Side-chain substitutions in a minibinder against an AsnC family regulator

An arginine on a target strand is the most distinctive residue of this site, a positive charge near a helix bearing both hydrophobic and acidic side chains. The target is an AsnC family transcriptional regulator from Halotalea alkalilenta, possibly one domain of it, and the binder has 72 residues. Every structure and binding outcome described here is computed, and none is measured.

Target sequence: MDRYDRRLLKTLQANARTSYAELGRIVGLSAPAVAERVARLEERGVIKGYRAEIDPARIGAPIECVILLTLPHRDNERIIAQLAKWPEITRCRRITGEACTLVEARLADAGELEALIDRLGRYGETRTSVVLSTPIDRELDLDHLAPDERP

Starting binder: SLAEVMSQLIELAKQIHNKFKDDLLLKFVRNKDGTLDVVIGFGDQGEQTFNLLRDESQDKALERMREILARN

The binder's first helix runs past target Leu113, Glu114, Val130, Leu132 and Ser133. Its first strand pairs with the target strand through backbone hydrogen bonds to Thr126 and Thr128, on either side of that arginine, Arg127. Each variant is made from and compared with the parent sequence, the best design up to that point. Substitutions are always in the binder.

The variant p.Ser1Gly changes the amino-terminal residue, which has no lasting contact with the target. It is predicted to be neutral. Glycine makes no contact either, and the parent sequence stays.

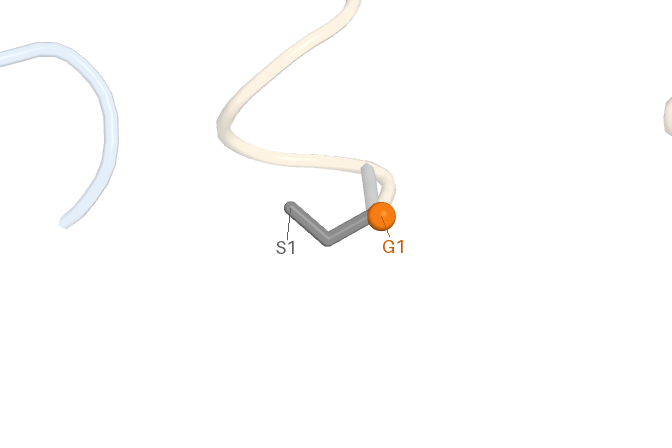
Close-up of p.Ser1Gly, with the old side chain gray and the new orange; target residues, blue in these close-ups, are too distant to appear here. Each close-up shows one of several predicted models, with close polar atoms joined by dashes; the text follows the consensus of the predictions, so the two can differ.

In p.Leu2Phe+p.Ala13Asp, both sites are in the first helix, where Leu2 rests against target Glu114 and Ala13 grazes target Leu132. The pair is predicted to be severely damaging, and no reliable complex emerges. A charge beside a leucine or a bulky ring at position 2 could be responsible.

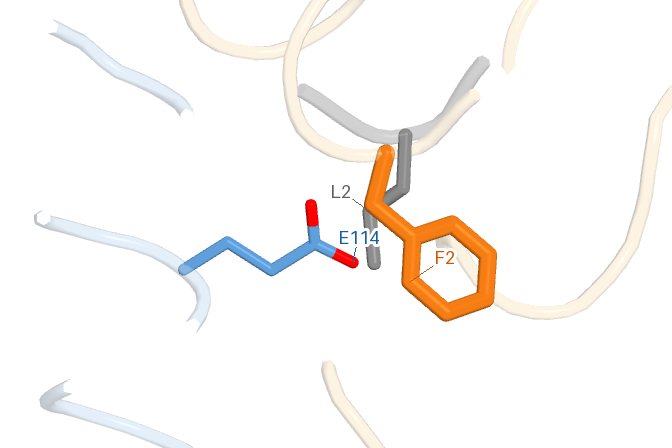
The p.Leu2Phe substitution beside target Glu114.

The variant p.Leu2Ile+p.Ser7Ala alters the same leucine against Glu114, plus a helix serine that only brushes target Ala110. Predicted binding is stronger, and this becomes the parent sequence. Ile2 and Ala7 keep essentially the old contacts, which therefore do not explain the gain. Alanine's preference for helices may help, but neither substitution is isolated.

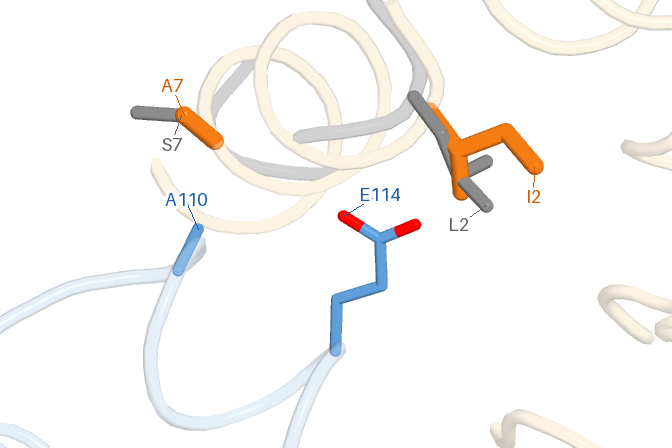
The p.Leu2Ile and p.Ser7Ala substitutions with target Ala110 and Glu114.

In p.Lys14Ser+p.Phe28Met, the helix lysine lightly touches target Leu132, while the strand phenylalanine lies against target Leu113 and forms a backbone hydrogen bond with Thr128. This variant is predicted to bind much more weakly. Ser14 still grazes Leu132, and Met28 keeps both contacts and reaches Ile117, but binder Met6 loses Leu113. A flexible chain may support the neighboring packing less well than a ring, though Ser14 could also contribute.

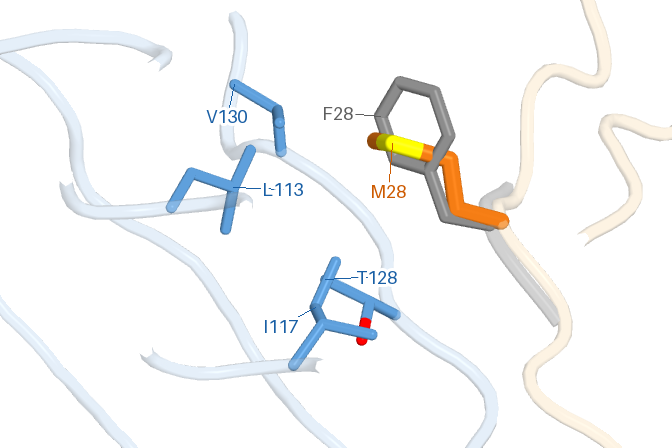
The p.Phe28Met substitution among target Leu113, Ile117, Thr128 and Val130.

The variant p.Ala3Leu+p.His17Tyr+p.Phe28Tyr changes Phe28 together with two helix residues. Ala3 hydrogen-bonds through its backbone to target Glu114, and His17 lies against target Leu132 and hydrogen-bonds to Ser133. The combination is predicted to be highly deleterious, with no dependable binding arrangement. All three side chains grow, so crowding is plausible, but the cause cannot be located.

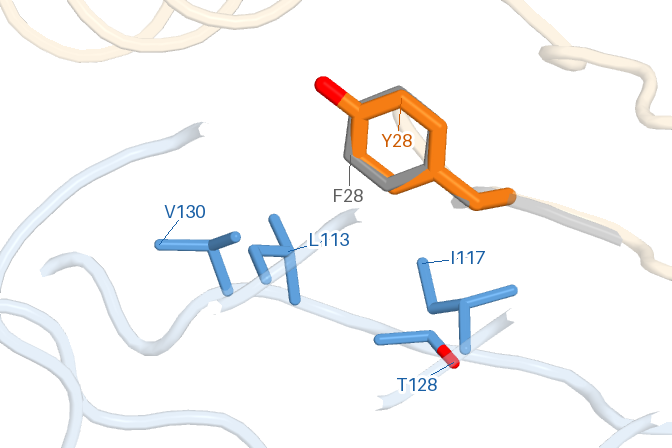
The p.Phe28Tyr substitution with target Leu113, Ile117, Thr128 and Val130.

With p.Asn31Lys, the change falls on a strand residue at the fringe of target Glu125. It is predicted to be tolerated, without gain, and is not kept. Lys31 remains marginal and forms no salt bridge despite its complementary charge, while binder Lys32 stops resting against Glu125.

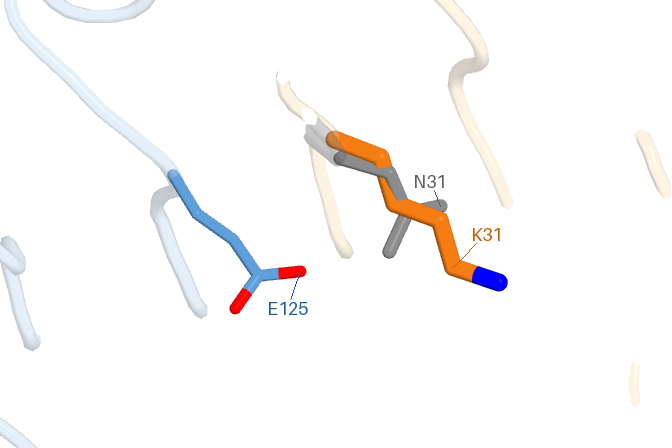
The p.Asn31Lys substitution near target Glu125.

The variant p.Ala3Ser+p.Ala13Val+p.Phe28Leu replaces the alanines near target Glu114 and Leu132, along with the phenylalanine against Leu113. It is predicted to impair binding greatly, and the binder cannot be placed with confidence. Serine and valine both suit helices less than alanine, and leucine fills less space than phenylalanine, so modest defects may add up.

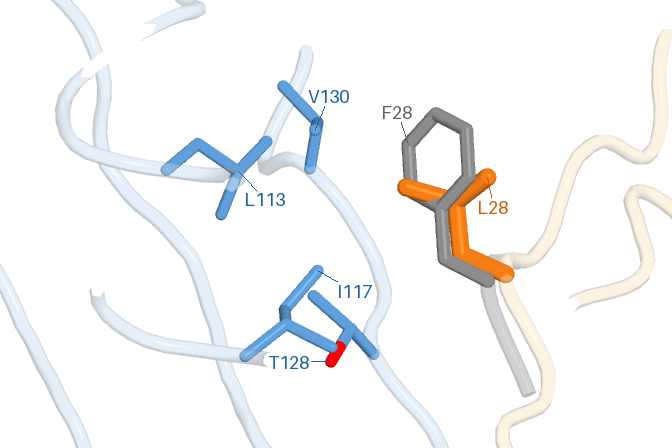
The p.Phe28Leu substitution with target Leu113, Ile117, Thr128 and Val130.

In p.Asn18Glu, the affected helix residue has no persistent target contact. Predicted binding is unchanged, and so is the parent sequence. The glutamate also stays clear of the target, which probably explains why its charge matters little.

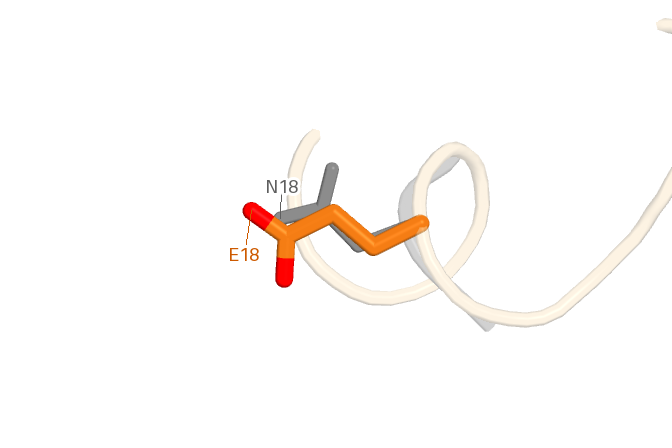
The p.Asn18Glu substitution, with no target residue near enough to be drawn.

The variant p.Ala3Leu+p.Lys14Glu+p.Arg30Trp alters Ala3 at target Glu114, Lys14 near Leu132, and a well-connected strand residue. Arg30 lies across target Ile117 and Gly121, forms a salt bridge with Asp118, and hydrogen-bonds through its backbone to Thr126. Predicted binding is far weaker, and no credible complex is obtained. Tryptophan cannot make that salt bridge, but Leu3 or the charge reversal at position 14 may also be costly.

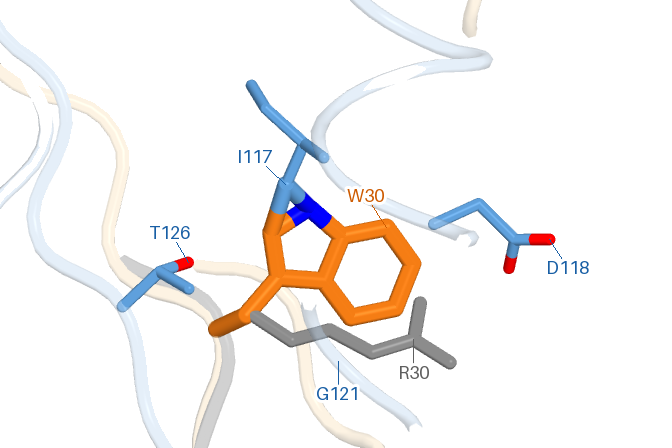
The p.Arg30Trp substitution with target Ile117, Asp118, Gly121 and Thr126.

In p.Leu26Phe+p.Arg30Lys, the same arginine changes along with a strand leucine that skims target Thr128 and Ser129. The pair is predicted to be neutral and is not carried forward. Phe26 stays peripheral. Lys30 gives up Gly121 but keeps Ile117, the Asp118 salt bridge and the Thr126 bond, suggesting that either long, positive side chain serves.

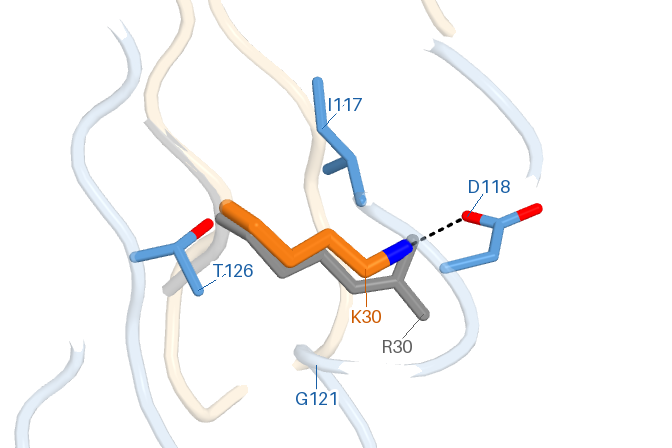
The p.Arg30Lys substitution with target Ile117, Asp118, Gly121 and Thr126.

The variant p.Asp23Pro+p.Arg30Lys+p.Asn31Lys changes a loop aspartate that lacks stable target contact, the arginine paired with Asp118, and the asparagine near Glu125. It is predicted to be beneficial and becomes the parent sequence. Lys30 keeps the salt bridge, Lys31 stays marginal, and binder Lys27 now lies against target Arg127, while Lys32 leaves Glu125. Pro23 makes no contact but may stiffen the loop. Both lysines appeared earlier in neutral variants, which hints at the proline without separating it from a combined effect.

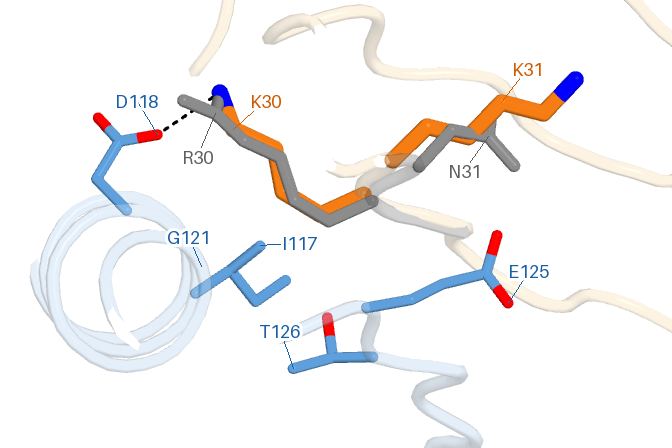
The p.Arg30Lys and p.Asn31Lys substitutions with target Ile117, Asp118, Gly121, Glu125 and Thr126.

In p.Ile10Phe+p.Lys31Glu, the helix isoleucine sits against target Val130 and the lysine just reaches Glu125. The variant is predicted to bind more weakly. Phe10 adds target Ile63, Ala110 and Leu113, and binder Lys32 regains Glu125, but Met6 loses Leu113 and Glu31 brings a negative charge close to Glu125. Repulsion or displaced packing may outweigh the extra contacts.

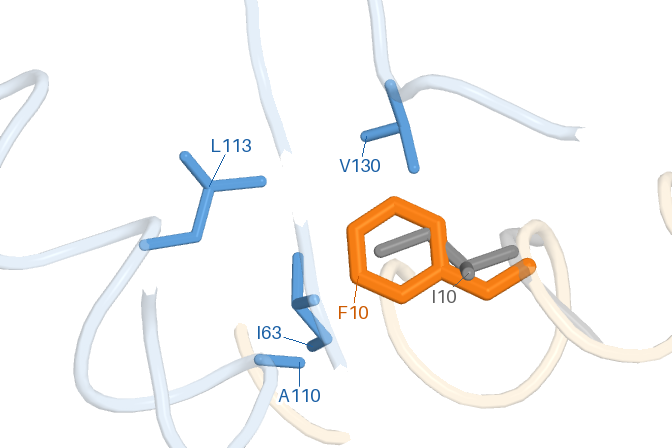
The p.Ile10Phe substitution among target Ile63, Ala110, Leu113 and Val130.

The variant p.Leu24Lys+p.Leu26Ala+p.Lys30Phe changes three strand residues. Leu24 brushes target Leu132, Leu26 brushes Thr128 and Ser129, and Lys30 engages Ile117, Asp118 and Thr126. The set is predicted to be deleterious. The binder shifts, with positions 24 and 26 out of contact and Phe30 meeting Leu113 and Val130 and taking over the Thr128 backbone bond from Phe28. Lys31 replaces Lys27 against the similarly charged Arg127, and Lys32 reaches Ile117. The strand appears to slip out of register, perhaps because the ring prefers the hydrophobic patch.

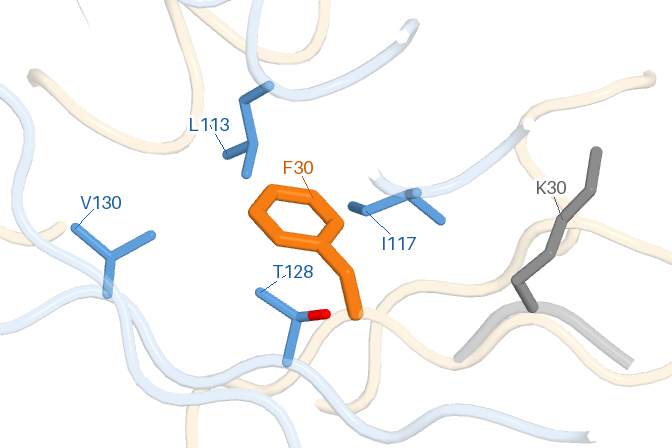
The p.Lys30Phe substitution with target Leu113, Ile117, Thr128 and Val130, the old binder overlaid on the new pose.

In p.Phe28Asn+p.Lys30Leu, both residues pair with the target strand: Phe28 at Thr128, now its only steady contact, and Lys30 at Thr126, while also reaching Ile117 and Asp118. The predicted effect is strongly damaging. Both backbone bonds survive and Leu30 touches Ile117 and Gly121, but the salt bridge disappears and binder Lys27 loses Arg127. Strand pairing seems insufficient with the charge gone and a polar residue beside the hydrophobic patch.

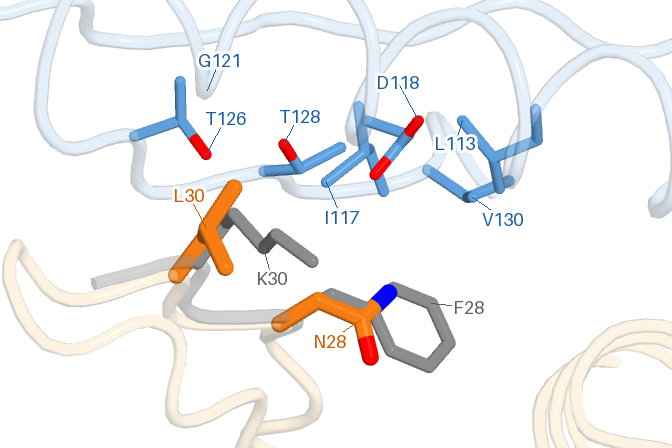
The p.Phe28Asn and p.Lys30Leu substitutions with target Leu113, Ile117, Asp118, Thr126 and Thr128.

The variant p.Lys27Glu reverses the charge of the strand residue lying against target Arg127. It is predicted to improve binding and is adopted as the parent sequence. Glu27 keeps that contact and adds a salt bridge to Arg127. As the sole substitution it earns the credit, most likely by turning repulsion into attraction.

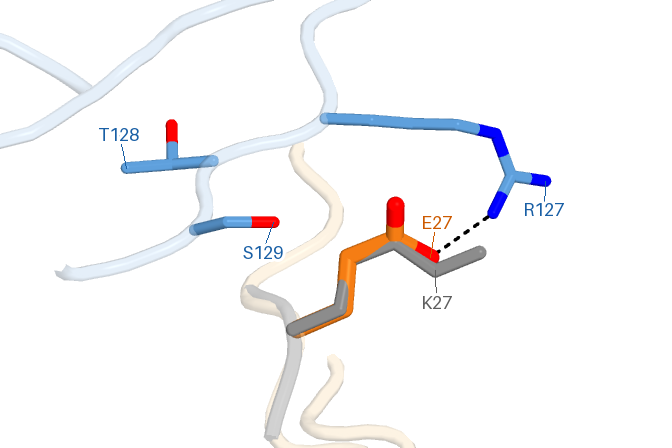
The p.Lys27Glu substitution with target Arg127, Thr128 and Ser129.

With p.Ile2His, the substitution falls on the helix residue resting against target Glu114. Predicted binding is weaker. His2 keeps the contact and even gains a hydrogen bond to Glu114, so the contacts do not account for the loss. A bond this close to the terminus may gain little over bonding to water.

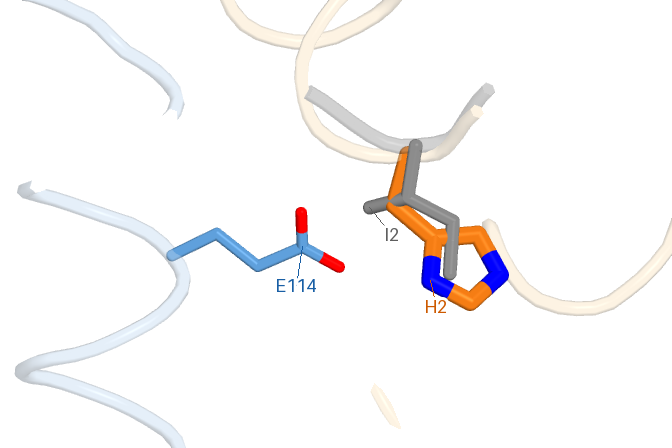
The p.Ile2His substitution beside target Glu114.

In p.Met6Leu+p.Leu62Ile, the methionine lies against target Leu113 and Glu114, while the leucine, in the second helix, has no regular target contact. The pair is predicted to be tolerated but offers no advantage, so it is dropped. Leu6 keeps both contacts and Ile62 makes none, suggesting that position 6 accepts another hydrophobic residue of similar size.

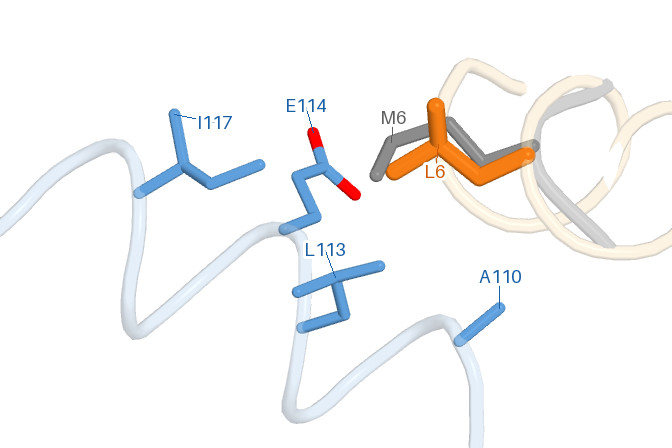
The p.Met6Leu substitution among target Ala110, Leu113, Glu114 and Ile117.

The variant p.Leu26Phe changes only the leucine skimming target Thr128 and Ser129. It is predicted to be neutral, and the parent sequence stands. The ring also grazes Val130, while binder Phe28 regains Leu113 and Lys32 regains Glu125. These additions apparently count for little, consistent with the earlier neutral variant carrying Phe26.

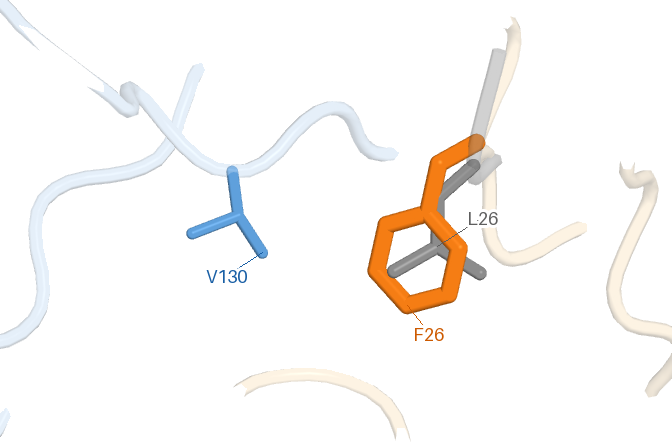
The p.Leu26Phe substitution near target Val130.

In p.Lys14Phe+p.Glu27Val+p.Lys31Glu, the lysines lightly touch target Leu132 and Glu125, respectively, and Glu27 forms the salt bridge with Arg127. The combination is predicted to impair binding. Phe14 settles against Val130 and Leu132, and binder Lys32 returns to Glu125, but Val27 touches Arg127 without a salt bridge and Glu31 again approaches Glu125. The poorer charge pairing probably outweighs the added hydrophobic contact.

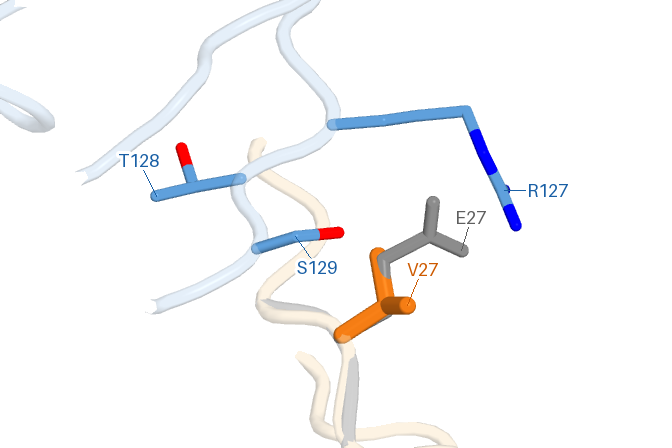
The p.Glu27Val substitution with target Arg127, Thr128 and Ser129.

The best design overall is p.Leu2Ile+p.Ser7Ala+p.Asp23Pro+p.Lys27Glu+p.Arg30Lys+p.Asn31Lys. It is predicted to bind much more tightly than the starting binder, with a confidently modelled interface.

Final binder: SIAEVMAQLIELAKQIHNKFKDPLLLEFVKKKDGTLDVVIGFGDQGEQTFNLLRDESQDKALERMREILARN

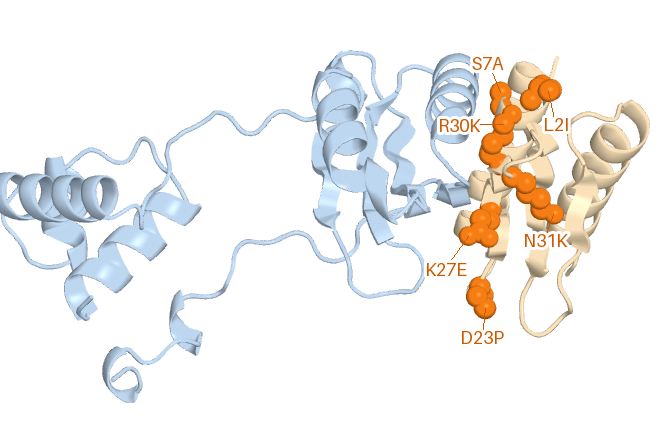
The whole final complex, with the target pale blue, the binder pale orange and the side chains that differ from the start as orange spheres.

The predictions favor a binder strand that pairs with target Thr126 and Thr128 and matches the neighboring charges. Glutamate at binder position 27, beside Val29 and opposite target Arg127, is the best-supported choice. Position 30 suits lysine or arginine, long enough to cross Ile117 and pair with Asp118. Phenylalanine is the safest residue at position 28, since every variant replacing it is predicted to be far weaker, although each carries other substitutions too.

Along the helix, the predictions favor isoleucine at position 2 and alanine at 3 by target Glu114, methionine or leucine at 6 against Leu113, isoleucine at 10 against Val130, and histidine at 17 by Leu132 and Ser133. The choices at 3, 10 and 17 rest only on combined variants. Ala7 and Pro23 belong to beneficial combinations and are worth retaining.

The predictions argue against histidine at position 2 and, less directly, against hydrophobic residues at 30, glutamate at 31 near target Glu125, and replacing the alanines at 3 and 13. Extra contacts alone do not bring stronger predicted binding here, and charge pairing along a preserved strand register is the better guide.